A nanobody against RidA from Glycomyces

The starting design was a 126-residue nanobody set against a helical face and neighbouring loops of the Glycomyces enamine deaminase RidA, which clears reactive enamine intermediates. All structures and binding outcomes here were computed by a predictive model, and none was measured experimentally.

Target sequence: MSELHPTGGYDHVTIVEPGRLAFLAGQCPVDAQERVVGVGDLDAQIERTAANCLAALAAAGARPEDVVRSVVYVVSGESRVVGGAWHRLAEHPELGPAFKAASTVTGVTALGYQDQLIEVDLTAKLPE

Starting nanobody: EVQLVESGGGLVQPGGSLRLSCAASGRTSSIYAMAWFRQAPGQEREFVAGIYVEFELTLYADSVRGRFTNSRDNSKNTLYLQMNSLRAEDTAVYYCAAGGRSSGGRMTKPETFDYWGQGTLVTVSS

Numbering runs sequentially along each chain, not by an antibody scheme. The nanobody's Tyr32 in CDR1 lay against target Gly8 and hydrogen-bonded to target His87. In CDR2, Tyr52, Phe55, Leu57 and Leu59 covered the target's helical stretch from Arg80 to Glu91. In CDR3, Ser102 met target Pro6, while Arg106 and Met107 reached target Ala90 and Glu91. Each variant was compared with the parent sequence, meaning the best design up to that point.

The first variant changed serine 102 to leucine, and predicted binding was much weaker. The small serine had rested against target Pro6, whereas with leucine the nanobody could not be placed reliably. There may be too little room beside this loop for a branched hydrophobic side chain.

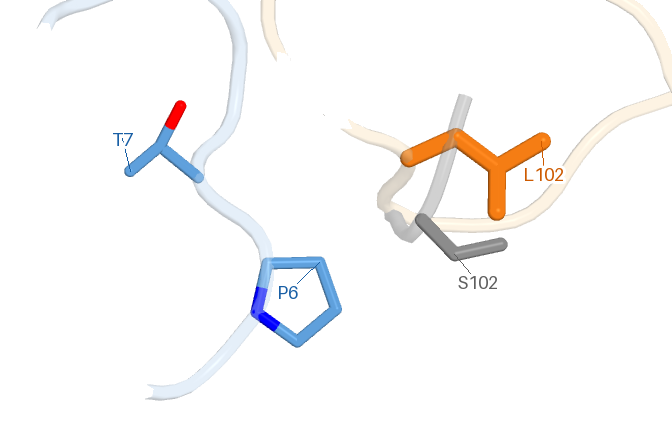
Serine 102 to leucine near target Pro6 and Thr7, with the old side chain gray, the new one orange and target residues blue. Here and below, any dashes link polar atoms that lie close in one sampled model; some don't hold up in repeat predictions, and the text doesn't count them.

Tyrosine 52 to aspartate, combined with glycine 104 to phenylalanine, had a strongly negative predicted effect. Tyr52 had lain against target His87 and Glu91, hydrogen-bonding to the latter, while Gly104 only grazed target Gly9 and Lys100. No dependable binding arrangement emerged. An acid near Glu91 or a bulky ring in CDR3 could each be responsible.

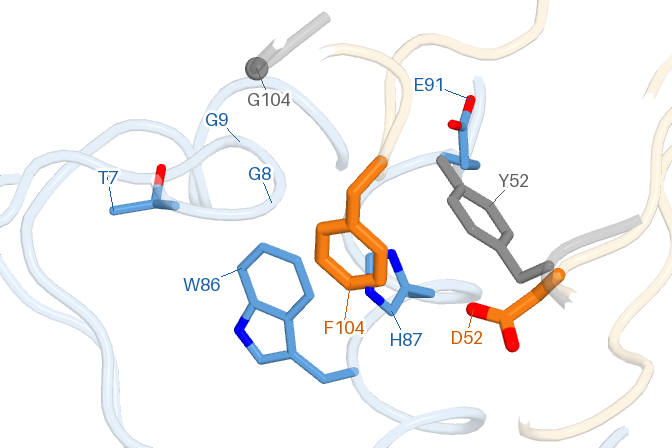
Tyrosine 52 to aspartate and glycine 104 to phenylalanine, overlaid on the earlier pose, with target Thr7, Gly8, Gly9, Trp86, His87 and Glu91.

With glutamate 54 to aspartate and leucine 57 to phenylalanine, predicted binding was stronger. Phe57 kept leucine's contacts with target His87 and Arg88 and extended to Gly84 and Glu91. Position 54 still only brushed target Arg80, but the nanobody's Glu56 gained a backbone hydrogen bond to that residue. The broader ring plausibly covered the helix better, although neither mutation was tested alone. Both entered the parent sequence.

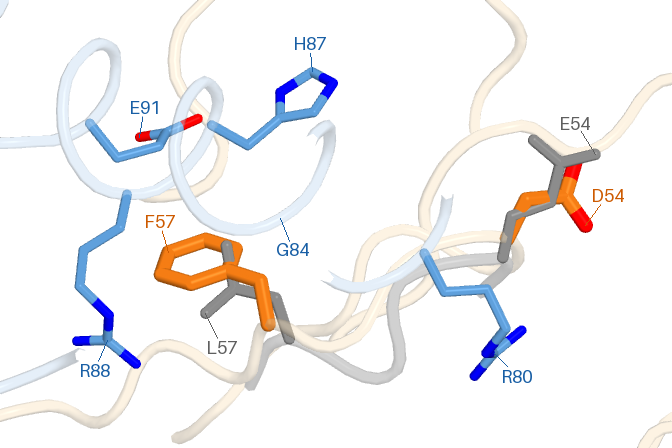
Leucine 57 to phenylalanine and glutamate 54 to aspartate, with target Arg80, Gly84, His87, Arg88 and Glu91.

Threonine 108 to isoleucine left predicted binding essentially unchanged. This CDR3 threonine had been at the fringe of target Glu91, and isoleucine made no consistent contact, so the extra hydrophobic surface apparently had nothing to cover. The mutation was not kept.

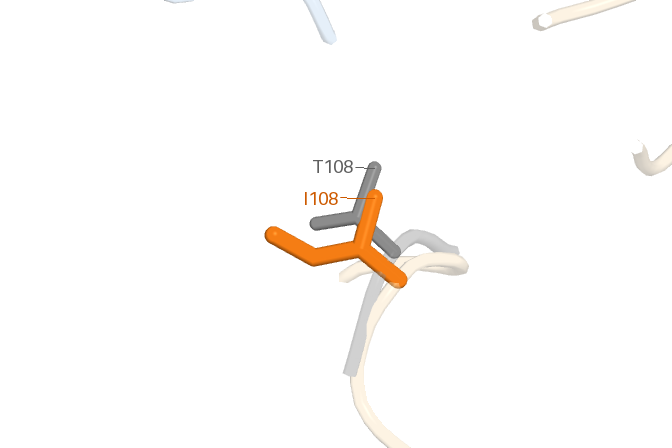
Threonine 108 to isoleucine, with no target residue near enough to be drawn.

Changing tyrosine 52 to glutamine made predicted binding far weaker, and the complex had no well-defined arrangement. Glutamine can donate a hydrogen bond, but it probably could not reproduce the way the rigid ring lay against target His87 while presenting a hydroxyl to Glu91.

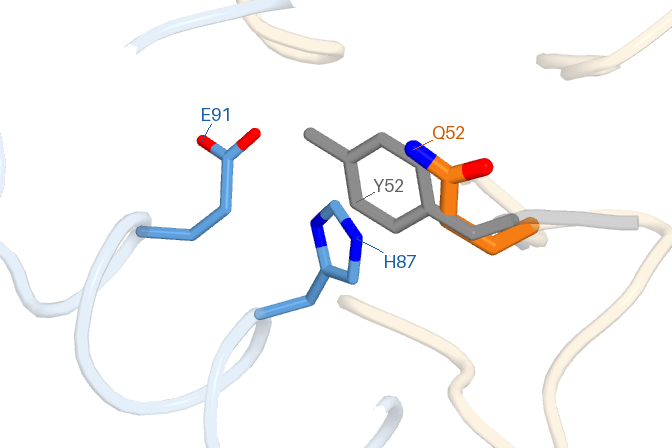
Tyrosine 52 to glutamine, with target His87 and Glu91.

For tyrosine 32 to glutamine, the predicted effect was strongly negative. Tyr32 had both leaned on and hydrogen-bonded to target His87, and without it the nanobody's position became uncertain. A flexible amide seemed a poor substitute for the aromatic side chain.

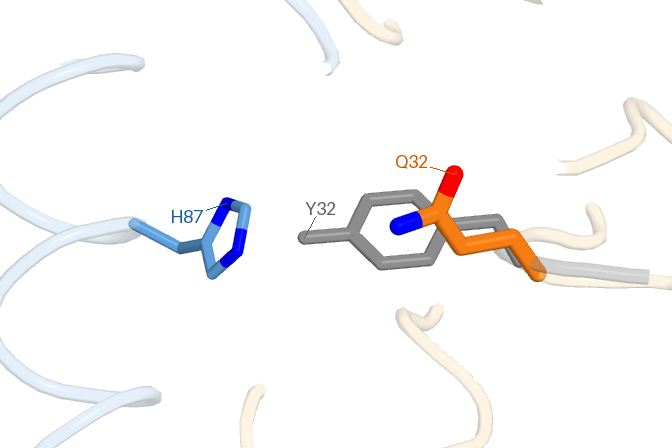
Tyrosine 32 to glutamine, with target His87.

Phenylalanine 55 to threonine had a positive predicted effect. The ring had spanned target Arg80, Gly83, Gly84 and His87. Threonine gave up Arg80 but kept the rest and added a hydrogen bond to His87. Elsewhere, the nanobody's Tyr32 and Arg101 settled against target Gly8, while Glu56 lost its bond to Arg80 and Phe57 left Gly84. A small polar residue may have let the nanobody shift toward the target's N-terminal loop. Thr55 was carried forward.

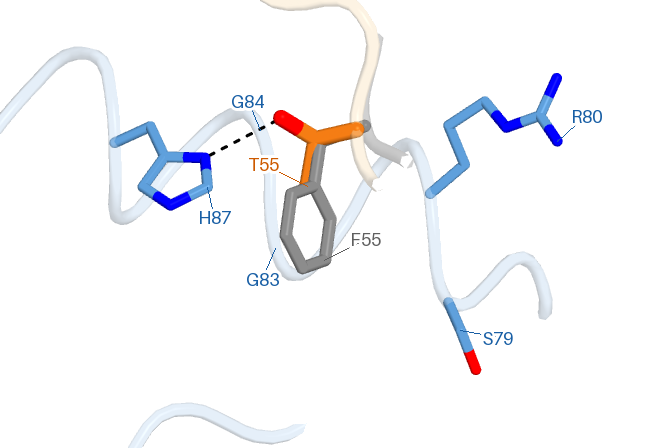
Phenylalanine 55 to threonine, with target Ser79, Arg80, Gly83, Gly84 and His87.

The next variant paired tyrosine 32 to leucine with aspartate 54 to arginine, and predicted binding was much weaker. Leu32 lost the tyrosine's hold on target His87 and only skimmed Thr7 and Gly8. Position 54 traded a slight contact with target Arg80 for one with His87. The nanobody's Phe57 also left target Glu91, and its Arg101 lost Pro6 and a hydrogen bond to the Thr7 backbone. Removing the tyrosine was a likely cause, but the arginine may have contributed.

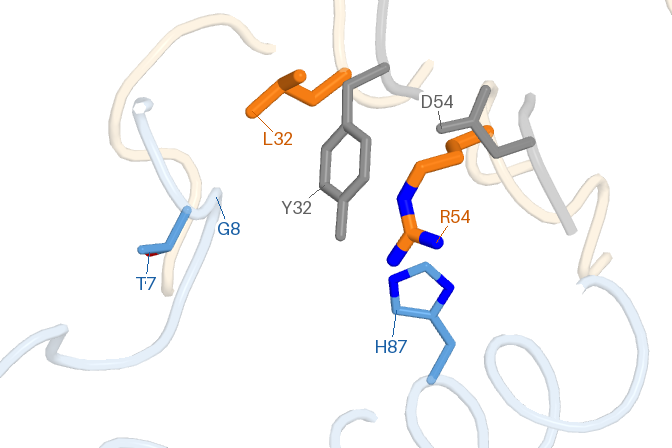
Tyrosine 32 to leucine and aspartate 54 to arginine, with target Thr7, Gly8 and His87.

Tyrosine 52 to phenylalanine gave weaker predicted binding. The ring still lay against target His87 and Glu91, but the hydrogen bond to Glu91 disappeared with the hydroxyl, and the nanobody's Arg101 slipped from target Gly8. Since glutamine had fared much worse, the ring probably held the arrangement together while the hydroxyl reinforced it.

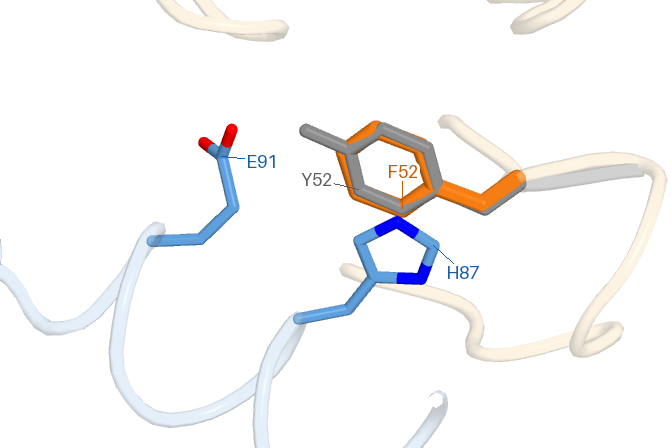
Tyrosine 52 to phenylalanine, with target His87 and Glu91.

The predicted effect of tyrosine 32 to valine was negative. Tyrosine had bridged target Gly8 and His87, whereas valine made no lasting contact. It was presumably too short to span the gap, and it had no group to hydrogen-bond to the histidine.

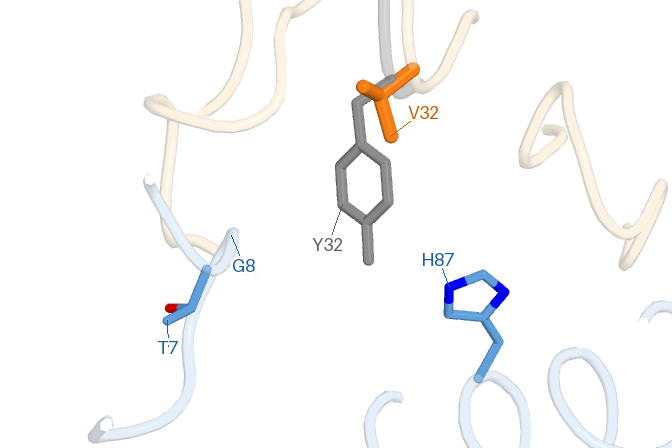
Tyrosine 32 to valine, with target Thr7, Gly8 and His87.

Predicted binding was weaker with leucine 59 to isoleucine. Both side chains rested against target Glu91, so the contacts did not explain the difference.

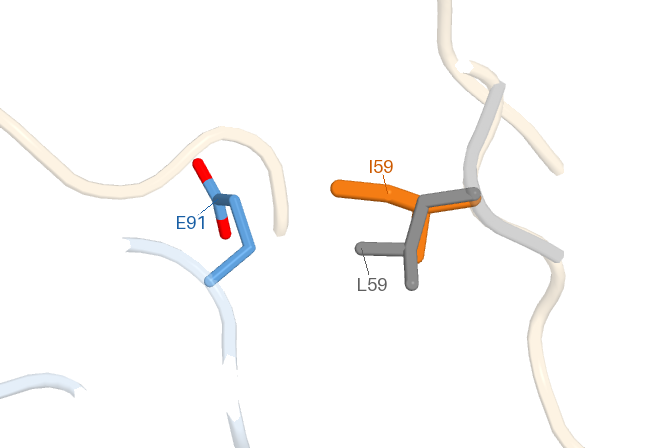
Leucine 59 to isoleucine, with target Glu91.

Threonine 108 to arginine made predicted binding stronger. Threonine had no persistent target contact in this parent sequence, and arginine just reached target Glu91. Attraction between opposite charges would fit the lack of benefit from isoleucine, but the contact was slight and no salt bridge was evident. Arg108 joined the parent sequence.

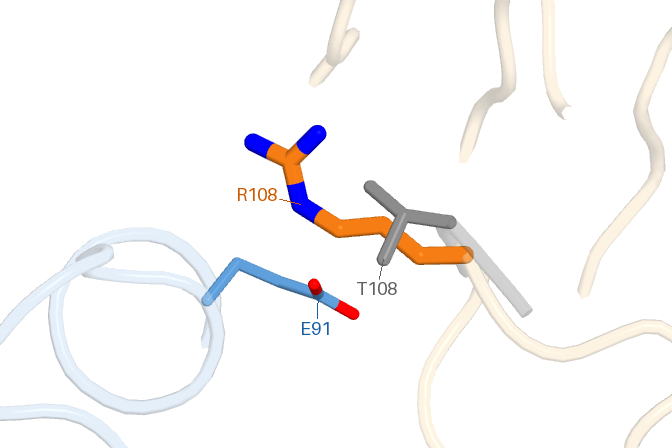
Threonine 108 to arginine, with target Glu91.

Tyrosine 52 to arginine had a large negative predicted effect. The tyrosine's contacts with target His87 and Glu91 gave way to a complex that could not be modelled reliably. A charge complementary to Glu91 apparently could not make up for the missing ring.

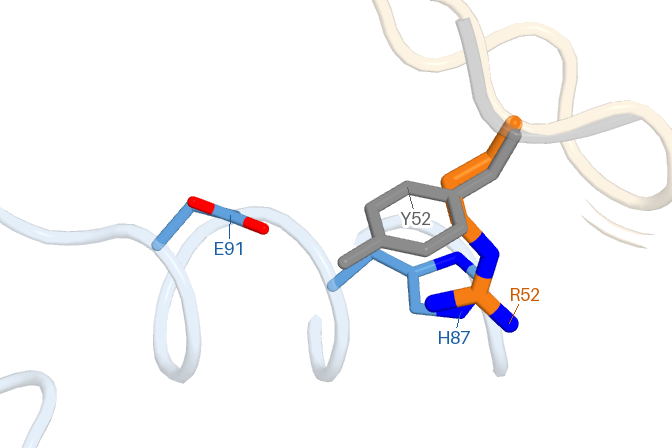
Tyrosine 52 to arginine, overlaid on the earlier pose, with target His87 and Glu91.

With glycine 104 to aspartate, predicted binding stayed about level. Glycine had grazed target Gly8 and Gly9, and aspartate grazed Gly9 and Lys100. The nanobody's Ser102 gained a backbone hydrogen bond to target Gly9 while its Arg101 lost one to Gly8, an exchange that may have cancelled out. Glycine was retained.

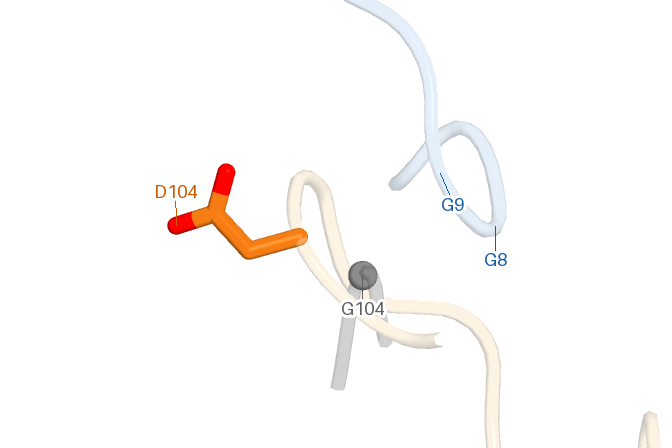
Glycine 104 to aspartate, with target Gly8 and Gly9.

Arginine 101 to valine gave weaker predicted binding. This CDR3 arginine had lain along target Pro6 and Gly8 and hydrogen-bonded to the backbone of Thr7 and Gly8, but valine kept only Pro6. The nanobody's Tyr32 also stopped leaning on target His87, and its Lys109 came near the like-charged target Lys100. The long polar side chain seemed to secure CDR3 to the loop.

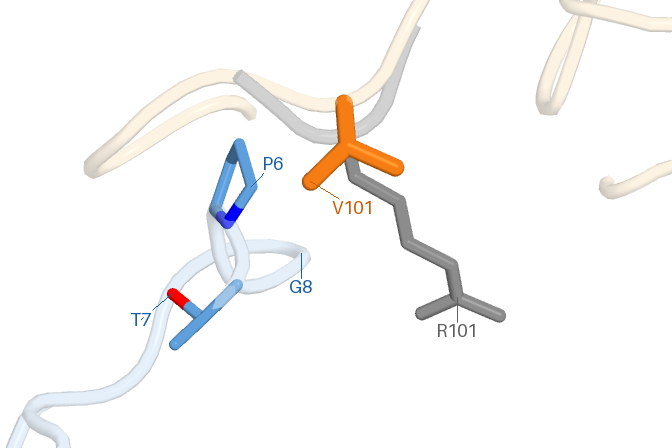
Arginine 101 to valine, with target Pro6, Thr7 and Gly8.

The best design overall combined glutamate 54 to aspartate, phenylalanine 55 to threonine, leucine 57 to phenylalanine and threonine 108 to arginine. Its predicted binding was far stronger than the starting design's, and its interface was modelled with confidence.

Final nanobody: EVQLVESGGGLVQPGGSLRLSCAASGRTSSIYAMAWFRQAPGQEREFVAGIYVDTEFTLYADSVRGRFTNSRDNSKNTLYLQMNSLRAEDTAVYYCAAGGRSSGGRMRKPETFDYWGQGTLVTVSS

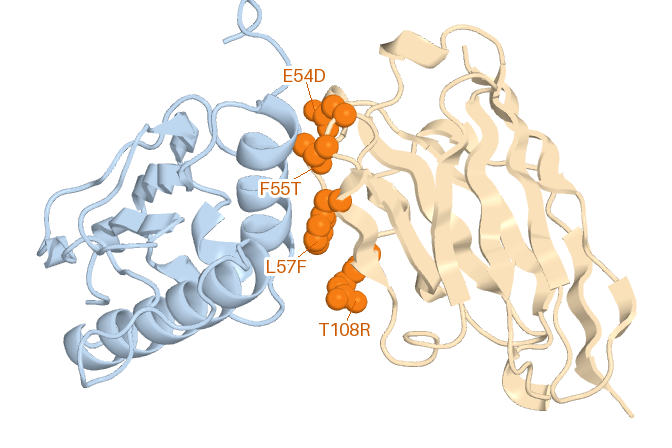
The whole final complex, with the target pale blue, the nanobody pale orange and side chains that differ from the start as orange spheres.

The predictions favored a binder that surrounds target His87 and Glu91 while holding the loop from Pro6 to Gly9. On the nanobody, that meant tyrosines at 32 and 52, each supplying a ring and a hydrogen bond, a small hydroxyl-bearing residue at 55, and leucine at 59. Phenylalanine at 57 suited the helix, though it was tested only with Asp54. In CDR3, Arg101 held the loop and arginine at 108 helped near target Glu91. Arg106, which bonded to the backbone of target Gly9, Ala90 and Phe99, and Met107, whose backbone bonded to Glu91, were never varied. The predictions argued against replacing either tyrosine, shortening 101 to valine, placing leucine at 102 or exchanging Leu59 for isoleucine.